An arginine in a loop of the UPF0248 protein MMP0286 from Methanococcus maripaludis lay at the heart of the site addressed by a designed antibody Fv, whose heavy and light chains both closed around it. All structures and effects on binding described here were computed by structure prediction, and none was measured in a laboratory.

Target sequence: MLKELINKLLWHPDYNPEDYIINYLHRGAENDEKSVPLKNIVIEDSFLVFDETHIPFHRILEIVNTKTGEIIYKKR

Starting design: VH: QLQLQESGPGLVKPSETLTLTCTVSGGSVSNEEDTWVWIRQPPGKGLEWIGHIYAGGFAEYNPSLKSRVTVSVDTSKNQFSLKLNSVAATDTALYYCARDYIDDDGKTEMIWGQGTLVTVSS VL: QSALTQPASVSGSPGQSITISCTGTSSDPERMNSISWYQQHPGKAPELMIYKVSERQSGVSDRFSGSKSGNTASLTISGLQAEDEADYYCSSYDSHERLVFGGGTKLTVL

Folding the sequences together gives this model.
């Protein structure tokens, strides 16, 4: 589900990866949250990978369209 | 109640491989929110993180040990393991396994096993 | 050994308040926001007392409190009791979420 959504945003022609950010849980960051632009990541199994950092999918809190402000995924 | 128990040899000869296993009860090694951790403490000294493995199988290691260490998960036995190659006297320590848990709000728990002493000696 | 520096020992008398410091490097302020404190009695495994600088773990007495100022985190124990005599370790996560421990502080109750 989440993997399929992220792959759609990355590769489907109707979506522009530059329009999206992923907010994830990170201990030590302000409010324990950090952001990464969708265009900067790859997916390996159940992990987001960027800059040699591996973030497990369960730490993804939300995915936001930065142009519209729409939250297209939110963890509960 | 989630509990962790280390098992393995108490004595290992220099240059051999140390293998330790941590058995998890009252929980699953496959739980996505859990990170499974190995930490050691040389006698009379401080705590040293060895490495950890996420439920999804990605492991990270202390750079000073990375060339010699492997952490793995066996879901069928509900265990995770430490392998340390080419041991020396300086690897003598009390070895702990631990569960590092964080929820969506950043609430953290750390649960430790009892520890097992490994002596490296001829 | 560690990017987190603790005094080797501290001491206090029953009923006093004492503070144990944990100082990180000035170049990594995020490290200080994830400070945790562990208590280790002789022959026992460490136990998590405080996480996220100041959040007490369930079941931990409110005599234990955590704070930070700049690049130094502090564990304060008020109303010092004989059973508080133990080793105390701070820890944090680095930028790759790897766990790092301070060198430890031996607390003696006089």
């Amino acid at each position: 589900m989440l993997k399929e959504l992220i792959n759609k945003l990355l590769w489907h022609p109707d979506y522009n990866p530059e329009d999206y950010i992923i907010n994830y849980l990170h201990r030590g960051a302000e409010n324990d949250e950090k952001s990464v632009p969708l265009k900067n990541i790859v997916i390996e199994d159940s992990f987001l990978v960027f800059d040699e950092t591996h973030i497990p999918f369960h730490r993804i809190l939300e995915i936001v369209n930065t142009k519209t402000g729409e939250i297209i995924y939110k963890k509960r | 109640q989630l509990q962790l128990q280390e098992s393995g040899p108490g004595l290992v000869k220099p240059s051999e491989t140390l293998t330790l296993t941590c058995t998890v009860s009252g929980g699953s090694v496959s739980n996505e929110e859990d990170t499974w951790v190995w930490i050691r403490q040389p006698p009379g000294k401080g705590l040293e993180w060895i490495g950890h493995i996420y439920a999804g199988g990605f492991a990270e290691y202390n750079p000073s040990l990375k060339s010699r260490v492997t952490v793995s998960v066996d879901t069928s036995k509900n265990q995770f393991s430490l392998k340390l190659n080419s041991v020396a006297a300086t690897d003598t320590a009390l070895y702990y396994c631990a569960r590092d848990y964080i929820d969506d709000d950043g609430k953290t728990e750390m649960i430790w096993g009892q520890g097992t002493l490994v002596t490296v000696s001829s | 050994q560690s990017a987190l520096t603790q005094p080797a020992s501290v001491s206090g008398s029953p009923g006093q308040s004492i503070t144990i410091s944990c100082t990180g490097t000035s170049s990594d302020p995020e490290r200080m926001n994830s400070i945790s404190w562990y208590q280790q009695h002789p022959g026992k495994a460490p136990e998590l007392m405080i996480y996220k600088v100041s959040e007490r773990q369930s079941g931990v007495s409110d005599r234990f409190s955590g704070s930070k100022s700049g690049n130094t985190a502090s564990l304060t124990i008020s109303g010092l009791q004989a059973e508080d005599e133990a080793d105390y370790y701070c820890s944090s996560y680095d930028s790759h979420e790897r766990l790092v421990f301070g060198g430890g502080t031996k607390l003696t109750v006089l």

Residues are numbered sequentially along each chain, not by an antibody scheme. Those marked heavy or light are the binder's, and all others are the target's. At the start, the central Arg27 formed salt bridges with heavy Asp100 and light Glu97 and a hydrogen bond with light Tyr93. Heavy Tyr54 and heavy Phe58 rested against Phe47, while further salt bridges joined heavy Asp104 to Lys75, light Glu30 to Lys34 and light Lys52 to Asp32. Each round mutated the best design so far, called the parent.

In round 1, under the mutation of heavy isoleucine 102 to tyrosine, predicted binding was better. In CDR-H3, the isoleucine had lain against Leu25 and Arg27. The tyrosine kept both contacts, reached His26 and Arg59, and hydrogen bonded to Asp32 and the Arg27 backbone. A broad ring with a polar tip appeared to suit this largely polar surface, and the variant became the parent.

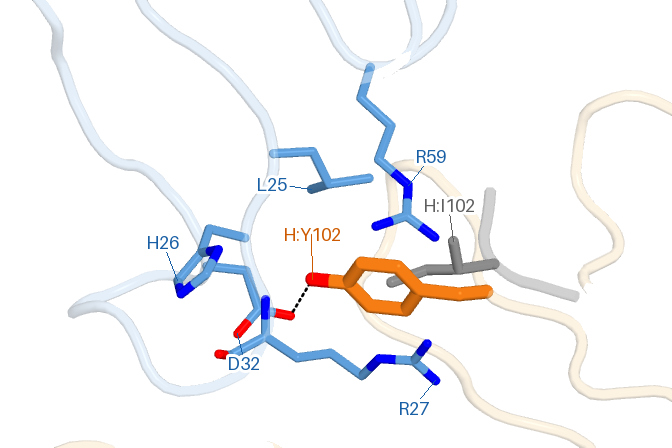
Heavy isoleucine 102 (gray) to tyrosine (orange), with target Leu25, His26, Arg27, Asp32 and Arg59 in blue. Dashes in these pictures mark polar contacts in a single prediction; the text goes by what most predictions agree on, which may be fewer bonds.

In round 2, with heavy tyrosine 102 to phenylalanine and heavy glycine 106 to lysine, the modelled affinity stayed where it was. The phenylalanine lost the tyrosine's hydrogen bonds and its contact with His26. The lysine, replacing a glycine that only grazed Asp32, bonded to the Asn31 backbone and paired with Glu33, while heavy Asp104 lost its salt bridge. Gains and losses may have cancelled, and neither mutation was kept.

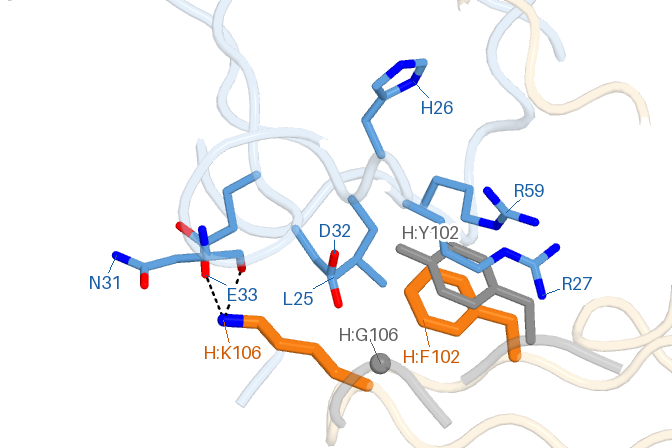
Heavy tyrosine 102 to phenylalanine and heavy glycine 106 to lysine, near target Arg27, Asn31, Asp32 and Glu33.

Judged against the parent, light leucine 99 to glutamine in round 3 conferred no change in predicted binding. Neither side chain at this CDR-L3 position made lasting contact with the target, and the leucine stayed.

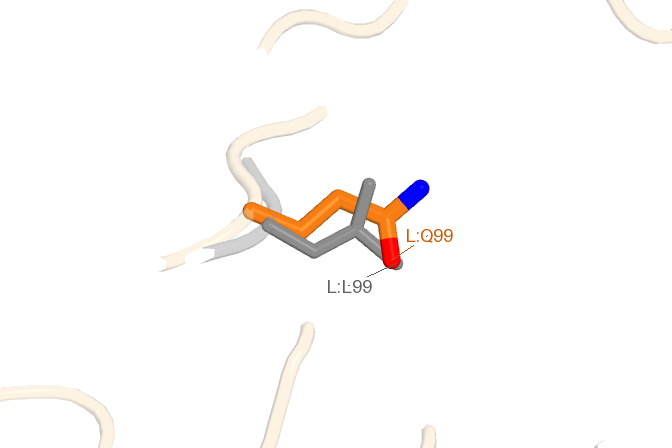
Light leucine 99 to glutamine, with no target residue near enough to draw.

In round 4, under light histidine 96 to leucine together with light leucine 99 to glutamine, computed binding was unaffected. Light position 96 traded a hydrogen bond to Thr53 for packing against Glu52 and Thr53, apparently an even exchange, and light position 99 remained off the interface. The parent was retained.

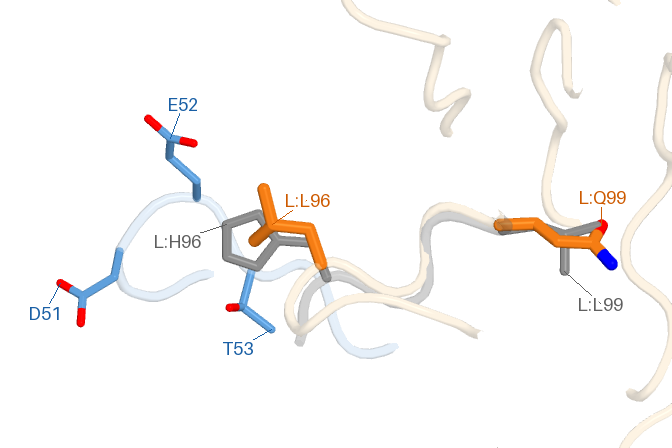
Light histidine 96 to leucine and light leucine 99 to glutamine, with target Asp51, Glu52 and Thr53.

With heavy glutamate 32 to serine and heavy threonine 108 to tyrosine in round 5, the expected affinity held level. Heavy position 32 bonded to His58 through its backbone, which serine could also do. The tyrosine settled against Arg27, which the threonine had only brushed, but light Ser34 lost its contact with that arginine. The pair was not adopted.

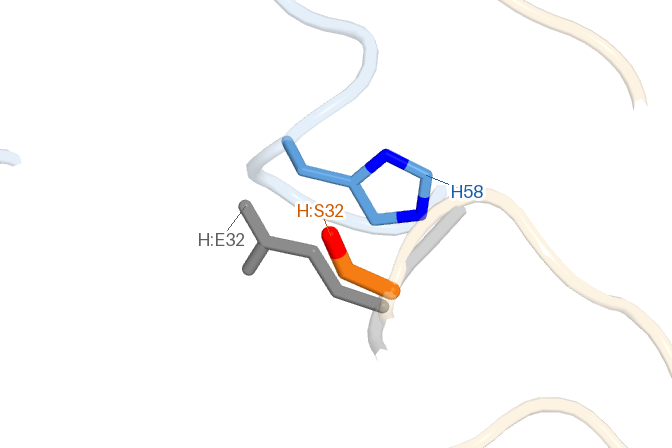
Heavy glutamate 32 to serine, beside target His58.

Relative to the parent, light glutamate 30 to aspartate and light serine 95 to tyrosine in round 6 brought no change in modelled binding. The shorter acid preserved the salt bridge to Lys34 and the contact with Gly28, and added Ala29. The tyrosine, like the serine, merely skimmed the target. Both mutations were set aside.

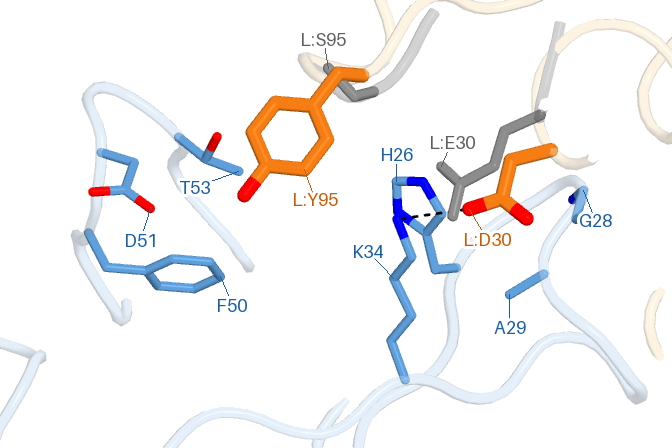
Light glutamate 30 to aspartate and light serine 95 to tyrosine, near target His26, Gly28, Ala29, Lys34 and Thr53.

In round 7, under heavy threonine 35 to isoleucine and light histidine 96 to leucine, predicted binding was better. The leucine again replaced the Thr53 hydrogen bond with packing against Glu52 and Thr53. In CDR-H1, the threonine had scarcely reached Arg59, and the isoleucine lay only at the fringe of Arg27 and Arg59. Round 4 suggested that the leucine was not sufficient, but neither mutation was tested alone, and the contacts did not explain the gain. Both were carried forward.

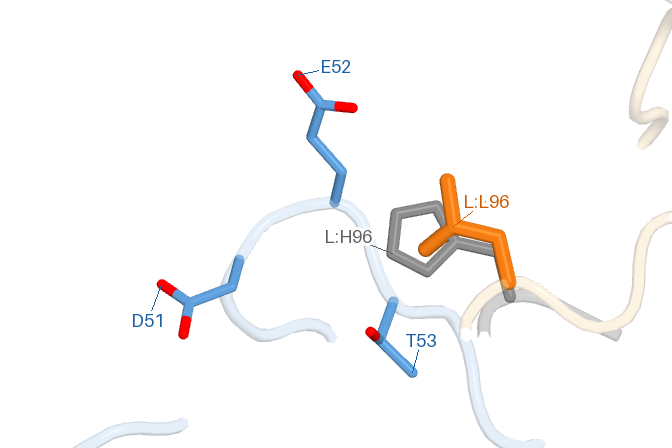
Light histidine 96 to leucine, with target Asp51, Glu52 and Thr53.

With heavy tyrosine 102 to phenylalanine alone in round 8, the computed affinity fell. The ring still lay against Leu25, Arg27 and Arg59, but it left His26 and no longer hydrogen bonded to Asp32 or the Arg27 backbone. This pointed to a role for the hydroxyl, whose loss the lysine may have offset in round 2. The tyrosine stayed.

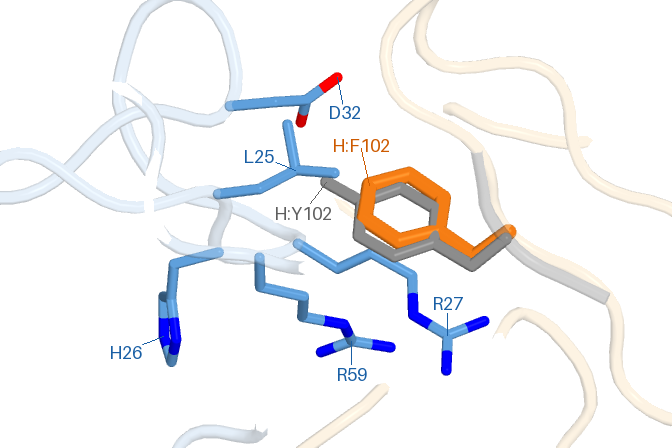
Heavy tyrosine 102 to phenylalanine, among target Leu25, His26, Arg27, Asp32 and Arg59.

Compared with the parent, heavy tyrosine 101 to glutamate and heavy aspartate 104 to threonine in round 9 left predicted binding about the same. Heavy position 101 hardly met Arg27 in either form. The threonine gave up the salt bridge to Lys75 but stayed against that residue, suggesting that the charge pair was dispensable here. Neither mutation was retained.

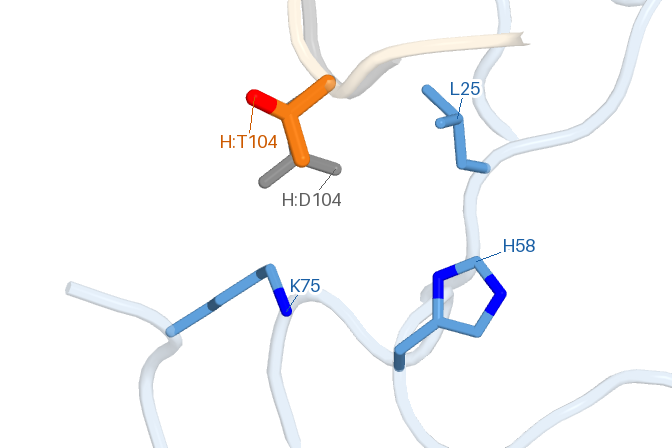
Heavy aspartate 104 to threonine, with target Leu25, His58 and Lys75.

In round 10, under heavy aspartate 104 to proline, modelled binding was worse. The proline lost close contact with Lys75 as well as the salt bridge, and light Glu97 lost its salt bridge to Arg27. Proline restricts the backbone and lacks an amide hydrogen, so it may have disturbed CDR-H3 in a way threonine did not. It was discarded.

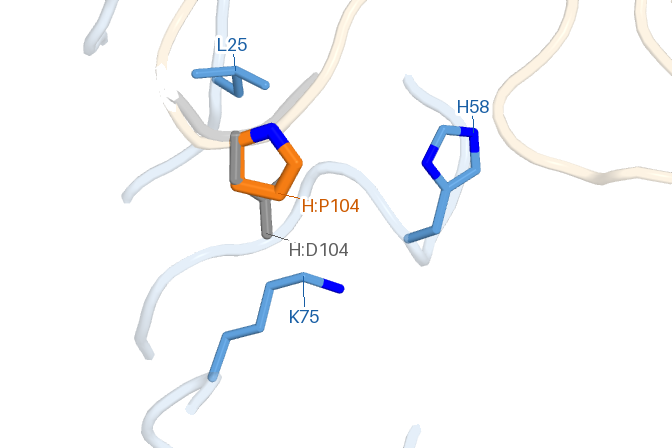
Heavy aspartate 104 to proline, with target Leu25, His58 and Lys75.

With heavy glutamate 32 to serine alone in round 11, the expected affinity was essentially unchanged. Packing against His58 disappeared but the backbone hydrogen bond survived, implying that the side chain contributed little. The parent stood.

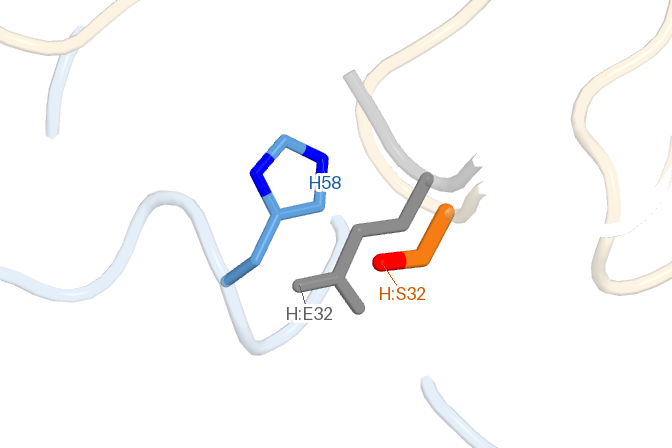
Heavy glutamate 32 to serine, next to target His58.

Judged against the parent, light methionine 32 to phenylalanine in round 12 conferred slightly improved predicted binding. Neither residue held a stable contact with the target, so the interface offered no explanation, although a stiffer side chain might have steadied CDR-L1. This variant became the parent.

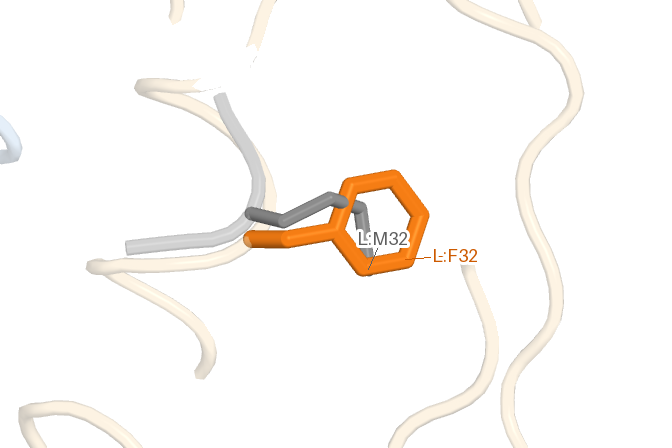
Light methionine 32 to phenylalanine, with no target residue close enough to show.

In round 13, under heavy tyrosine 102 to phenylalanine in this new parent, computed binding was worse. The ring kept His26 this time but lost Arg59. As in round 8, the hydrogen bonds to Asp32 and the Arg27 backbone vanished, strengthening the case for the hydroxyl. The mutation was rejected.

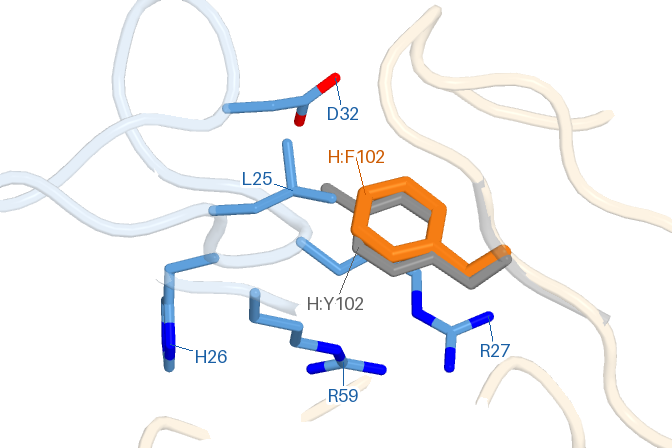
Heavy tyrosine 102 to phenylalanine, with target Leu25, His26, Arg27, Asp32 and Arg59.

With heavy aspartate 104 to threonine and light glutamate 30 to leucine in round 14, the modelled affinity fell. The threonine exchanged the Lys75 salt bridge for hydrogen bonds to Arg76 and contact with Leu61. The leucine lost all of the glutamate's contacts, with His26, Gly28 and Lys34, and heavy Tyr102 lost its bond to the Arg27 backbone. Since the threonine had been tolerated in round 9, the leucine was the likelier cause, though it was not tested alone. Both were dropped.

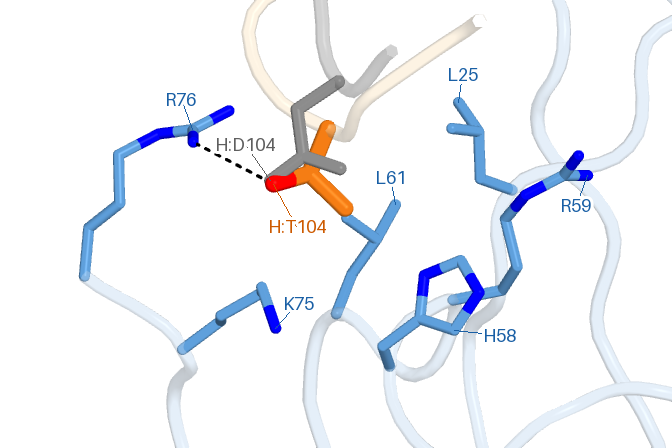
Heavy aspartate 104 to threonine, near target Leu61, Lys75 and Arg76.

Set against the parent, heavy phenylalanine 58 to tyrosine and heavy threonine 108 to aspartate in round 15 made no difference to predicted binding. Either ring in CDR-H2 covered Phe47 and His54. The aspartate lost a hydrogen bond that the threonine by then made to Arg27, and formed no salt bridge despite its complementary charge. The parent was kept.

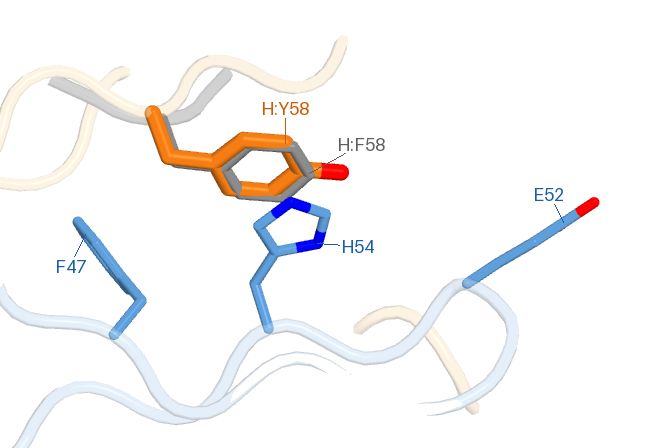
Heavy phenylalanine 58 to tyrosine, with target Phe47, Glu52 and His54.

In round 16, under light glutamate 30 to tyrosine, expected binding was unaffected. The ring spread over His26, Gly28, Ala29 and Lys34 and hydrogen bonded to the lysine, plausibly making up for the lost salt bridge. It was not carried forward.

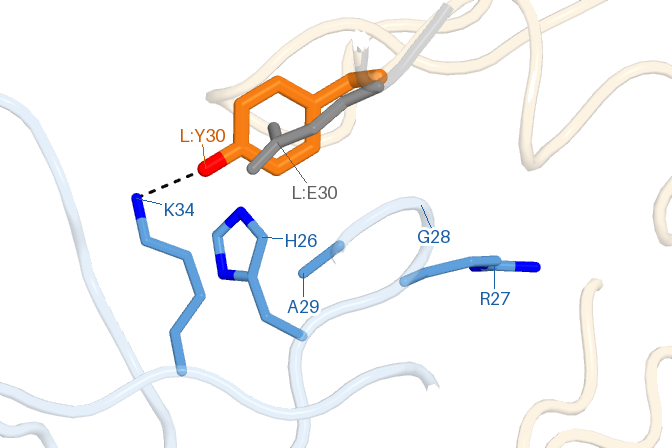
Light glutamate 30 to tyrosine, with target His26, Arg27, Gly28, Ala29 and Lys34.

With light glutamate 30 to aspartate in round 17, the computed affinity stayed where it was. Unlike in round 6, the aspartate did not pair with Lys34 and only grazed Gly28. Lost contacts at this position therefore seemed insufficient to explain round 14, where leucine's nonpolar character or the combination of mutations may have mattered. The glutamate remained.

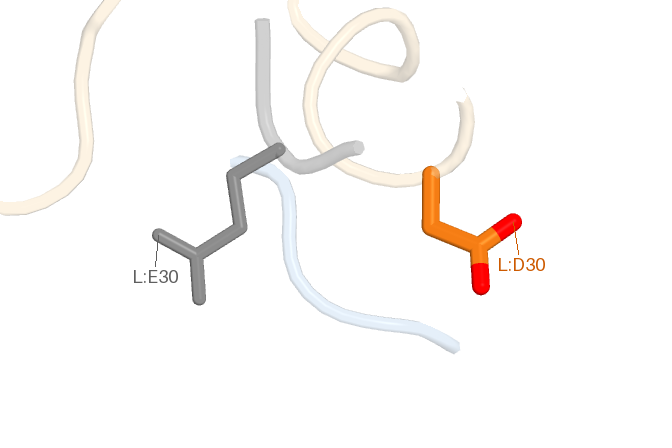
Light glutamate 30 to aspartate, with the old binder laid onto the new pose and no target residue near enough to draw.

The best design overall came from round 12 and carried heavy isoleucine 102 to tyrosine, heavy threonine 35 to isoleucine, light histidine 96 to leucine and light methionine 32 to phenylalanine. Its predicted binding was far better than that of the starting design, and its interface was modelled with confidence.

Final design: VH: QLQLQESGPGLVKPSETLTLTCTVSGGSVSNEEDIWVWIRQPPGKGLEWIGHIYAGGFAEYNPSLKSRVTVSVDTSKNQFSLKLNSVAATDTALYYCARDYYDDDGKTEMIWGQGTLVTVSS VL: QSALTQPASVSGSPGQSITISCTGTSSDPERFNSISWYQQHPGKAPELMIYKVSERQSGVSDRFSGSKSGNTASLTISGLQAEDEADYYCSSYDSLERLVFGGGTKLTVL

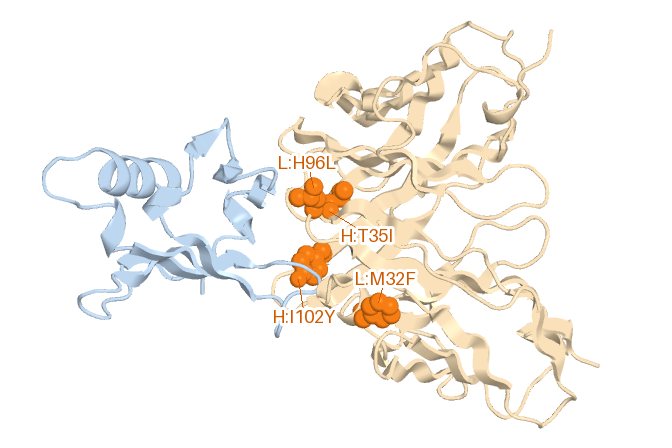
The whole final complex, with the target pale blue, the binder pale orange and side chains that differ from the start as orange spheres.

The predictions favored a binder that surrounded Arg27 with acids and polar aromatics. The clearest preference was for tyrosine at heavy 102, with its ring against the target and hydrogen bonds to Asp32 and the Arg27 backbone. Heavy Asp100, light Glu97 and light Tyr93 also held the arginine, and light Asn33 and light Lys52 engaged its loop, though none of these was varied. Aromatic rings at heavy 54 and 58 covered Phe47. Heavy Ile35 with light Leu96 was favored as a pair, and light Phe32 slightly, for reasons the contacts left unclear.

Salt bridges at the edge appeared less important, since light 30 accepted glutamate, aspartate or tyrosine, and heavy 104 accepted threonine in one pairing. The predictions argued against removing the hydroxyl at heavy 102 without compensation, placing proline at heavy 104, and combining leucine at light 30 with threonine at heavy 104.